# Designing an antibody Fv against an HMA domain-containing protein

An arginine projects from a helix at the centre of this site, offering a positive charge to pair with and a long side chain to lie against. The target is an HMA domain-containing protein from Pseudomonadota. All structures and binding outcomes here come from computation, not measurement.

Target sequence: MQRYKIEDMTCGHCASTVERAIRGVDPTAAIKVDLGTKEVSVETATNRAAIAEALDAAGYKSLPL

Starting Fv: VH: EVQLVQSGAEVKKPGASVKVSCKASGYISTSNIFHWVRQAPGQGLEWIGGILFGYRLKFYRRKFQGRVTMTADTSTSTVYMELSSLRSEDTAVYYCAREDDDIPYALAYWGQGTLVTVSS VL: DVQVTQSPSSLSASVGDRVTITCRSSQSITESYGQKRLSWYLHKPGKAPQLLIYEISNRASGVPDRFSGSGSGTDFTLTISSLQPEDFATYYCQQGDSSLFTFGQGTKVEIK

Structure prediction before any mutation:
């Protein structure tokens, strides 16, 4: 389980873009978004660097938790 | 009012490439996601891929991976789709489309379509 | 990939008829952040597709009340309550699971 804080993830559209970025590198990832805490949880075999790069490619800076 | 205006019809030989443009007017944001959809004669709609307008995120259907490249030019509000190694089966009308900010995962705005004909 | 299959492939109906088109997905439509990723489109020859219904049951702007959508899980329905002459078209369902979109094969509605 990987967890990330994404301060700029403030709405449903933002959450959908975060989800699409992550599934772009792992289509099978289980993703849970909490807009209240601005956190995303990812079940994936993909390493953290690849997930963080995908989020950055979508315009979302992330902080690993 | 959002409008998407596409480049004109193209005729290509097998093995060539085609690049179709889609210029947006009206409201646009770097967070908008543009998509390309095609329809071959007698066939249904087929999604090709999408691009996040102001960033690097792109996603392609696996069938097109390696043959399609999508790019965006934020200064001209234009997105492009280039399809290479064309075959006769790629003859289709190619549509650009865009999601609405409030309605993700649905294609609210559509271009007029661009006919691409691949023939010897 | 999630596949969606429409039924019927075509139908003929008279003006005023109630028309029902079904869409079945190969997997349950995943709800994310309150979004239900199933939409319906109308497509006429020589024109761009037009969004009719988003999130299963919401009419897009300017879409007449005779169009309605319903369903859950894997089974979804577009209903035209009183078919009009301008409703001759092909109708597509579309799912948006993950970042991959899939269209149904289409349902051609012909007016008698």
């Amino acid at each position: 389980m990987q967890r990330y804080k994404i301060e700029d993830m403030t709405c449903g559209h933002c959450a959908s873009t975060v989800e699409r970025a992550i599934r772009g590198v792992d289509p099978t990832a289980a993703i849970k978004v909490d807009l209240g805490t601005k956190e995303v949880s990812v079940e994936t075999a993909t390493n953290r660097a690849a997930i963080a790069e995908a989020l950055d490619a979508a315009g979302y800076k992330s902080l690993p938790l | 009012e959002v409008q998407l205006v596409q480049s004109g019809a193209e005729v290509k030989k097998p093995g060539a490439s085609v690049k179709v443009s889609c210029k947006a007017s009206g409201y646009i944001s770097t967070s908008n996601i543009f998509h390309w959809v095609r329809q071959a004669p007698g066939q249904g709609l087929e999604w090709i891929g999408g691009i996040l307008f102001g960033y690097r995120l792109k996603f392609y259907r696996r069938k097109f991976q390696g043959r399609v490249t999508m790019t965006a030019d934020t200064s001209t509000s234009t997105v492009y789709m280039e399809l290479s190694s064309l075959r006769s089966e790629d003859t289709a009308v190619y549509y650009c489309a865009r999601e609405d900010d409030d309605i993700p995962y649905a294609l609210a705005y559509w271009g007029q379509g661009t006919l691409v004909t691949v023939s010897s | 990939d999630v596949q969606v299959t429409q039924s019927p492939s075509s139908l003929s109906a008279s003006v005023g008829d109630r028309v029902t088109i079904t869409c079945r997905s190969s997997q349950s439509i995943t709800e994310s952040y309150g979004q239900k990723r199933l939409s319906w489109y109308l497509h006429k020859p020589g024109k761009a597709p037009q969004l009719l219904i988003y999130e299963i049951s919401n009419r897009a702007s300017g879409v007449p009340d005779r169009f309605s959508g319903s369903g859950s899980g894997t089974d979804f329905t577009l209903t035209i309550s009183s078919l009009q002459p301008e409703d001759f078209a092909t109708y597509y369902c579309q799912q948006g699971d993950s970042s991959l979109f899939t269209f149904g094969q289409g349902t051609k509605v012909e007016i008698k």

Numbering is sequential along each chain. Binder residues are marked heavy or light, and unmarked residues belong to the target, whose central arginine is Arg20. Each design is built from and compared with the baseline, the best design so far.

## Heavy Leu57 to Phe, heavy Pro104 to Asp

With phenylalanine in place of heavy Leu57 and aspartate in place of heavy Pro104, the predicted binding outlook is negative. The aspartate hydrogen-bonds to His13 and Ser16, but the ring keeps only Ala21, losing Ala58 and the backbone bond to Ala57. Heavy Ser31 and light Ser32 also lose hydrogen bonds, while light Gln35 gains one. Neither change can be blamed alone.

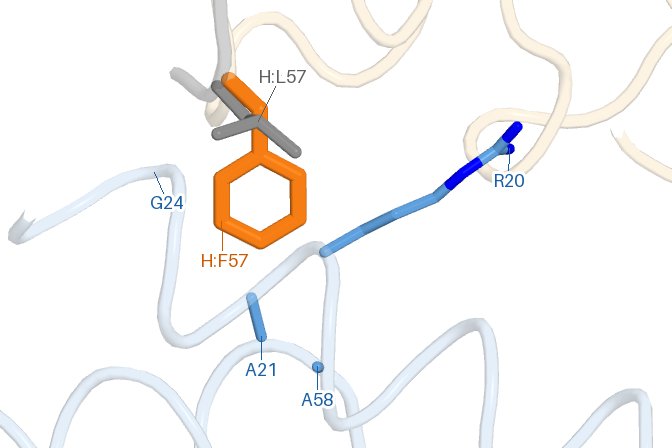
Phenylalanine (orange) in place of heavy Leu57 (gray, old binder overlaid on the new pose), with target Arg20, Ala21 and Ala58 (blue). In every panel, a dashed line is a polar contact in that particular model; the text counts only contacts that most of the models share.

## Heavy Tyr55 to Arg, heavy Leu57 to His

Given arginine in place of heavy Tyr55 and histidine in place of heavy Leu57, the Fv is expected to bind far less strongly. The original CDR-H2 residues cover Ala21, Ala58 and Gly59. The design cannot be placed reliably, but polar replacements plausibly suit this nonpolar patch poorly.

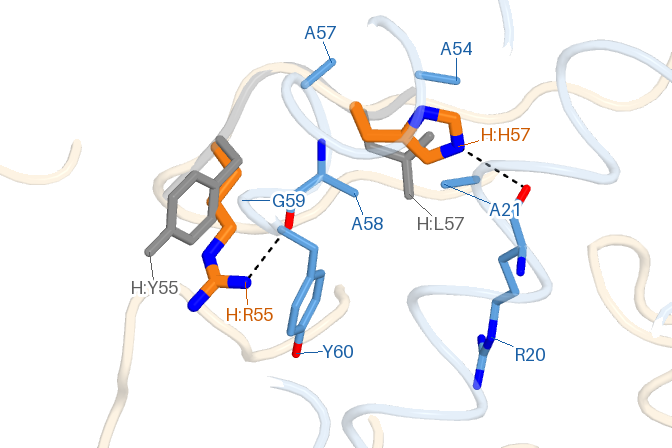
Arginine and histidine in place of heavy Tyr55 and Leu57, with target Ala21, Ala58 and Gly59.

## Heavy Pro104 to Glu

Modelled with glutamate in place of heavy Pro104, the design performs like the baseline, which stays. Where proline rests against Ser16, glutamate hydrogen-bonds to His13 and Ser16. The new bonds may only repay the cost of taking a carboxylate out of water.

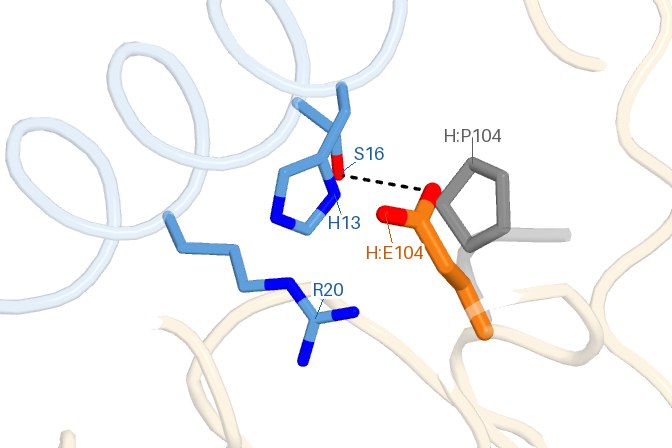
Glutamate in place of heavy Pro104, with target His13, Ser16 and Arg20.

## Heavy Ser31 to Asn, heavy Leu52 to Trp

Asparagine in place of heavy Ser31 and tryptophan in place of heavy Leu52 are predicted to leave the Fv binding less tightly. Tryptophan reaches beyond Ala58 to Thr17, Arg20 and Ala21, but heavy position 31 lets go of His13. Heavy Arg56 loses its salt bridges to Glu53 and Asp56 and its backbone bond to Ala57, perhaps because the bulky ring shifts CDR-H2.

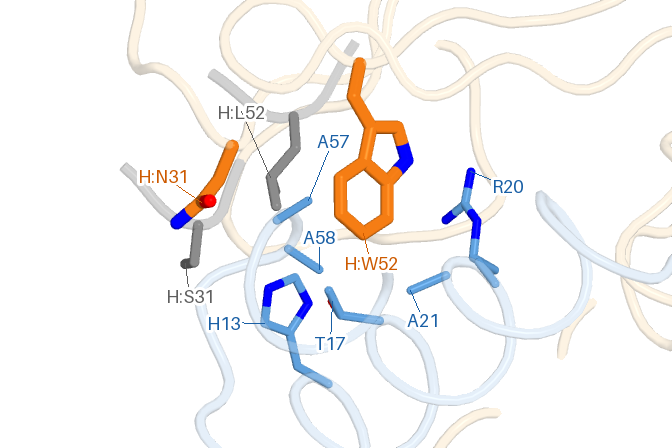
Asparagine and tryptophan in place of heavy Ser31 and Leu52, with target His13, Thr17, Arg20 and Ala58.

## Light Asp97 to Tyr

Tyrosine in place of light Asp97 is flagged as neutral for predicted affinity. The CDR-L3 aspartate only grazes Arg23, whereas tyrosine lies against it and adds a backbone hydrogen bond. These contacts do not explain the flat result, and the baseline stays.

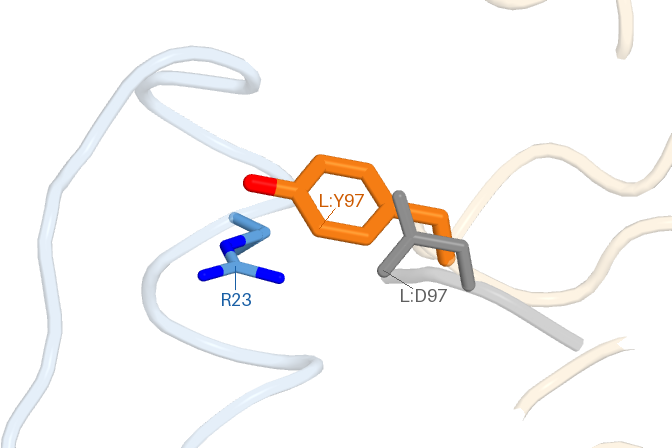
Tyrosine in place of light Asp97, with target Arg23.

## Heavy Ile33 to Phe, heavy Leu57 to Phe

With phenylalanine in place of both heavy Ile33 and heavy Leu57, the modelled interaction is favoured. The CDR-H1 ring extends contact from Arg20 to His13 and Thr17. The CDR-H2 ring adds Arg20 and this time keeps Ala21, Ala58 and the Ala57 backbone bond. Broader coverage of the helix probably helps, and both changes enter the baseline together.

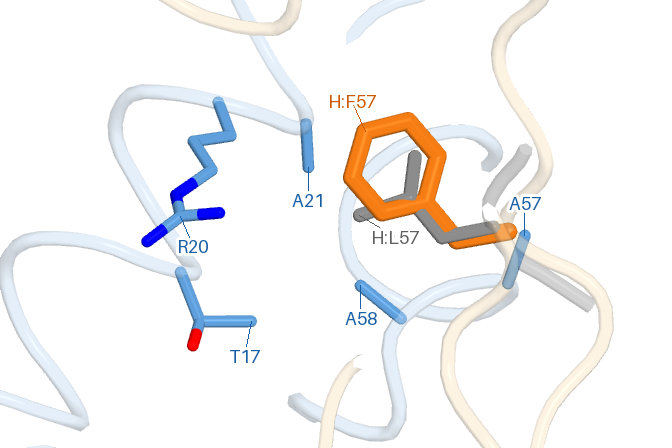
Phenylalanine in place of heavy Leu57, with target Arg20, Ala21, Ala57 and Ala58.

## Heavy Phe33 to Asp, heavy Tyr55 to Leu

For aspartate in place of heavy Phe33 and leucine in place of heavy Tyr55, the computed binding outlook is strongly negative. The design gives up aromatic cover on His13, Thr17 and Arg20, and on Ala58 and Gly59. Either loss could matter, and no dependable complex emerges.

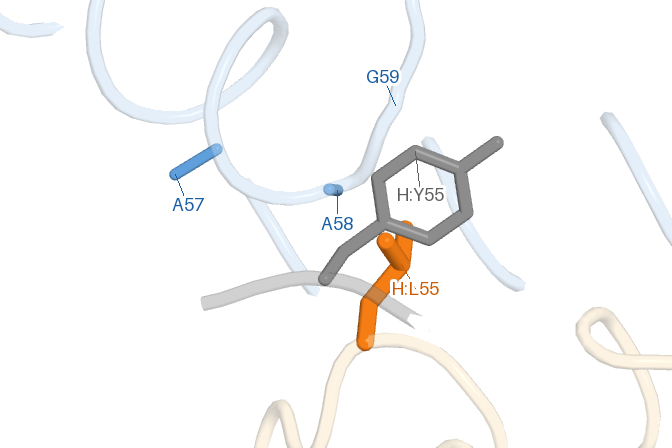
Leucine in place of heavy Tyr55, with target Ala57, Ala58 and Gly59.

## Heavy Phe57 to Met, heavy Tyr105 to Ser

Given methionine in place of heavy Phe57 and serine in place of heavy Tyr105, the Fv is expected to bind about as strongly. Flexible, nonpolar methionine reproduces the phenylalanine's contacts. Serine retains a hydrogen bond to Arg20 but loses tyrosine's packing. Light Arg37 gains a bond to Ser16 while approaching the like charge of Arg20. These effects may cancel, and neither change is kept.

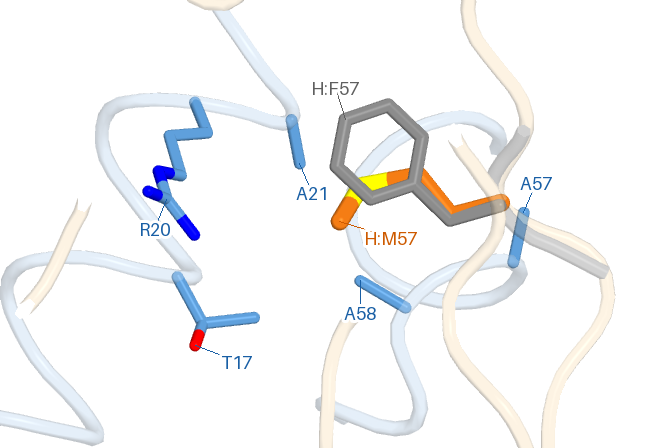
Methionine in place of heavy Phe57, with target Arg20, Ala21 and Ala58.

## Heavy Phe33 to Glu

Modelled with glutamate in place of heavy Phe33, the design falls far below the baseline. Its placement is too uncertain to assign contacts. An acid near Arg20 might look attractive, but this position, facing His13 and Thr17 too, appears to need nonpolar bulk.

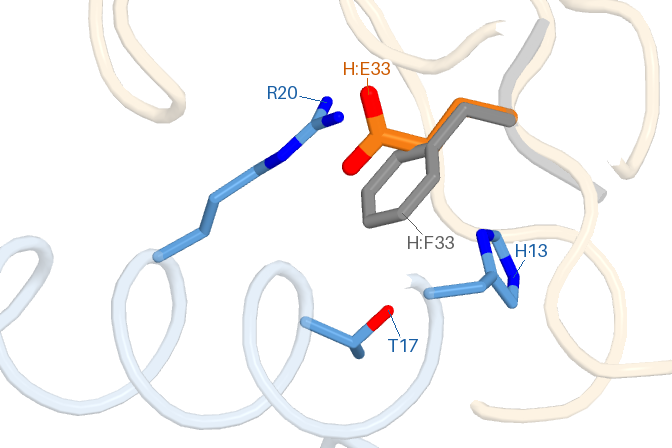
Glutamate in place of heavy Phe33, overlaid on the earlier pose, with target His13, Thr17 and Arg20.

## Heavy Leu52 to Arg, heavy Glu99 to Leu

Arginine in place of heavy Leu52 and leucine in place of heavy Glu99 are predicted to leave binding far weaker. One puts a charge where leucine meets Ala58, and the other removes the CDR-H3 salt bridge to Arg20. Both could be costly, though there is no trustworthy structure to inspect.

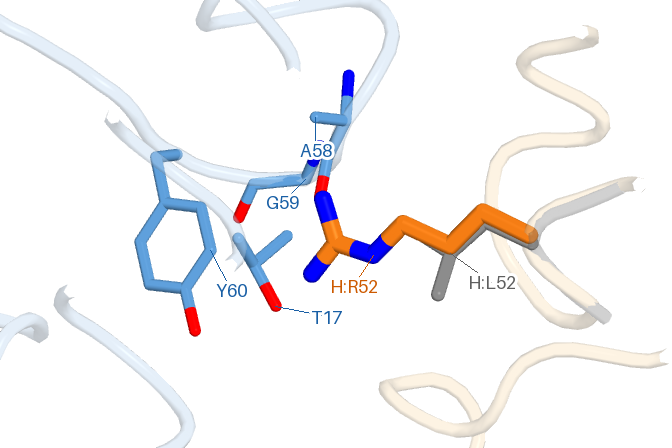
Arginine in place of heavy Leu52, overlaid on the earlier pose, with target Thr17, Ala58 and Tyr60.

## Heavy Pro104 to Asp, light Arg37 to Lys

Aspartate in place of heavy Pro104 and lysine in place of light Arg37 are flagged as a predicted affinity gain. In this baseline, proline only skims Ser16 and Arg20, and light Arg37 has no stable partner. Aspartate hydrogen-bonds to His13 and Ser16, while lysine brushes Glu19. These gains seem to outweigh hydrogen bonds lost by heavy Asp101 and heavy Tyr105, and both changes are kept. The same aspartate belongs to an earlier losing pair, so a pair's result does not settle the worth of either member.

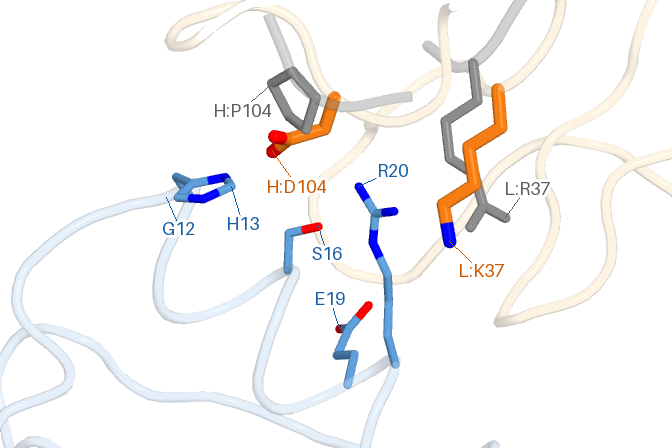
Aspartate in place of heavy Pro104 and lysine in place of light Arg37, with target His13, Ser16 and Glu19.

## Heavy Phe33 to Ile, light Gln35 to Ser

With isoleucine in place of heavy Phe33 and serine in place of light Gln35, the modelled interaction is disfavoured. Isoleucine keeps Arg20 but misses His13 and Thr17, and serine drops faint contacts with Gly12 and Ser16. The lost ring is the likelier cause, though it is not isolated here.

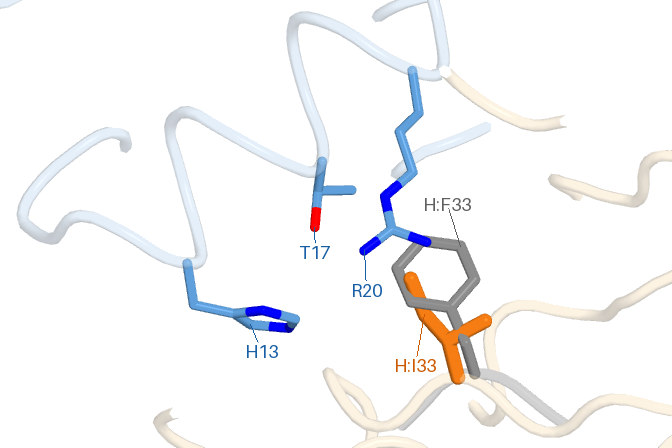
Isoleucine in place of heavy Phe33, with target His13, Thr17 and Arg20.

## Light Ser99 to Leu

For leucine in place of light Ser99, the predicted binding outlook is positive. This CDR-L3 position trades a hydrogen bond to the Arg20 backbone for packing against Arg20 and Arg23. Arginine's hydrocarbon stem probably makes a good partner for leucine. The change joins the baseline.

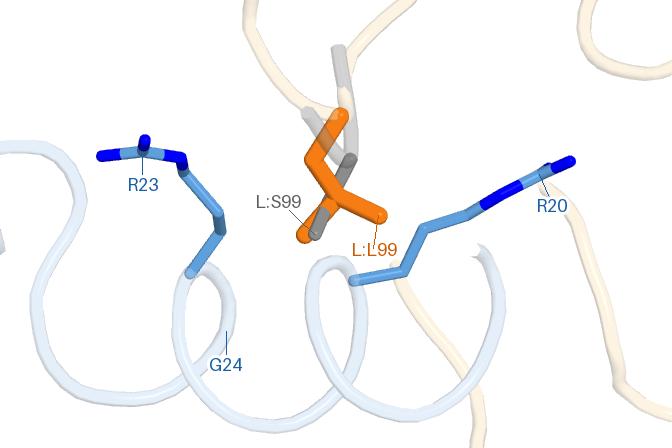
Leucine in place of light Ser99, with target Arg20, Arg23 and Gly24.

## Light Gln35 to Glu

Given glutamate in place of light Gln35, the Fv is expected to bind about as strongly. Both side chains sit at the fringe near Gly12, which may be why charge matters little. Light Tyr33 shifts from target Val33 to target Leu35. The baseline stays.

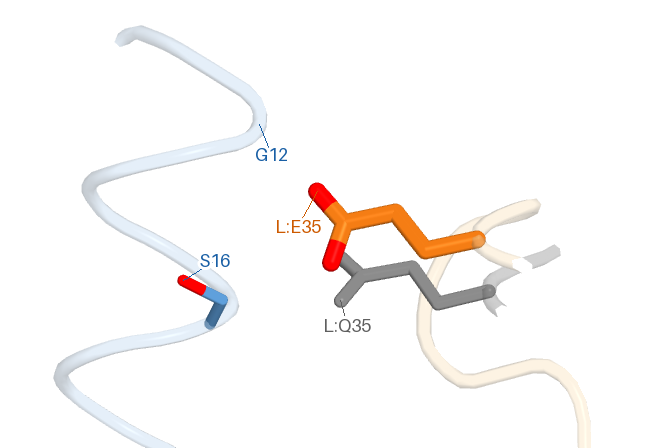
Glutamate in place of light Gln35, with target Gly12 and Ser16.

## Light Leu99 to Glu

Modelled with glutamate in place of light Leu99, the design underperforms the baseline. Glutamate still touches Arg23 but loses Arg20 and forms no salt bridge, suggesting that nonpolar packing serves better here than opposite charge.

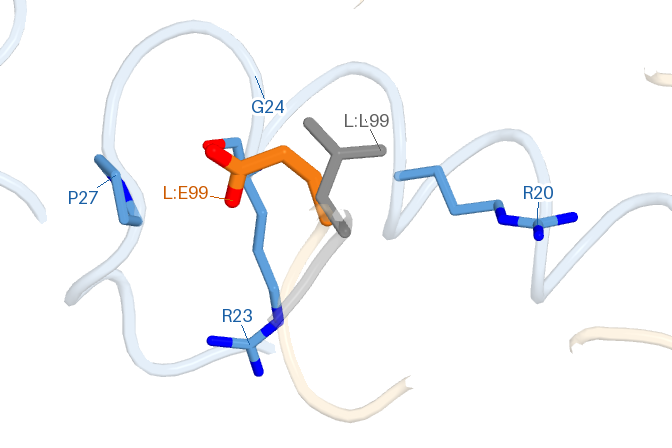
Glutamate in place of light Leu99, with target Arg20, Arg23 and Gly24.

## The final design and what the target wants

The best design carries heavy Phe33, Phe57 and Asp104 with light Lys37 and Leu99. It is predicted to bind far better than the start, through a confidently modelled interface.

Final Fv: VH: EVQLVQSGAEVKKPGASVKVSCKASGYISTSNFFHWVRQAPGQGLEWIGGILFGYRFKFYRRKFQGRVTMTADTSTSTVYMELSSLRSEDTAVYYCAREDDDIDYALAYWGQGTLVTVSS VL: DVQVTQSPSSLSASVGDRVTITCRSSQSITESYGQKKLSWYLHKPGKAPQLLIYEISNRASGVPDRFSGSGSGTDFTLTISSLQPEDFATYYCQQGDSLLFTFGQGTKVEIK

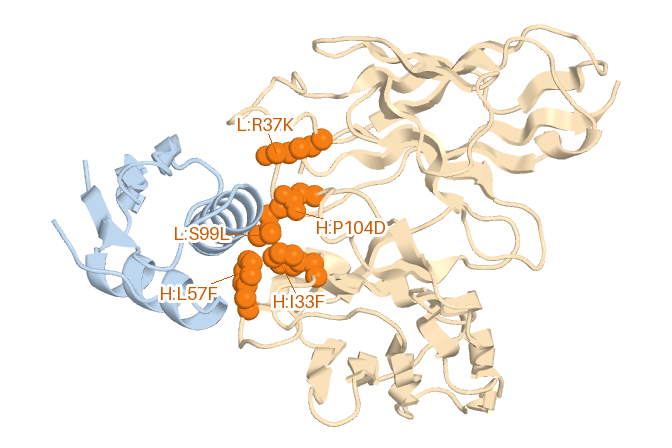
The final complex, with the target pale blue, the binder pale orange and side chains that differ from the start as orange spheres.

The predictions favour surrounding Arg20 with large, mostly nonpolar side chains: phenylalanine at heavy 33, phenylalanine or possibly methionine at heavy 57, and leucine at light 99. Heavy Glu99 supplies the countercharge. Heavy Tyr105 also lies against Arg20 but may be replaceable.

Around this centre, the favoured interface pairs heavy Asp104 with His13 and Ser16, and light Ser32 and light Lys37 with Glu19, the lysine forming a salt bridge in the final model. Heavy Leu52 and heavy Tyr55 cover the Ala58 patch, while heavy Arg56 bridges to Glu53 and Asp56 and the CDR-H2 backbone bonds to Ala57.

The predictions argue against acids at heavy 33 and light 99, despite the nearby arginines. Less directly, the paired changes warn against putting charge on the Ala58 patch, crowding heavy 52 or removing the acid at heavy 99.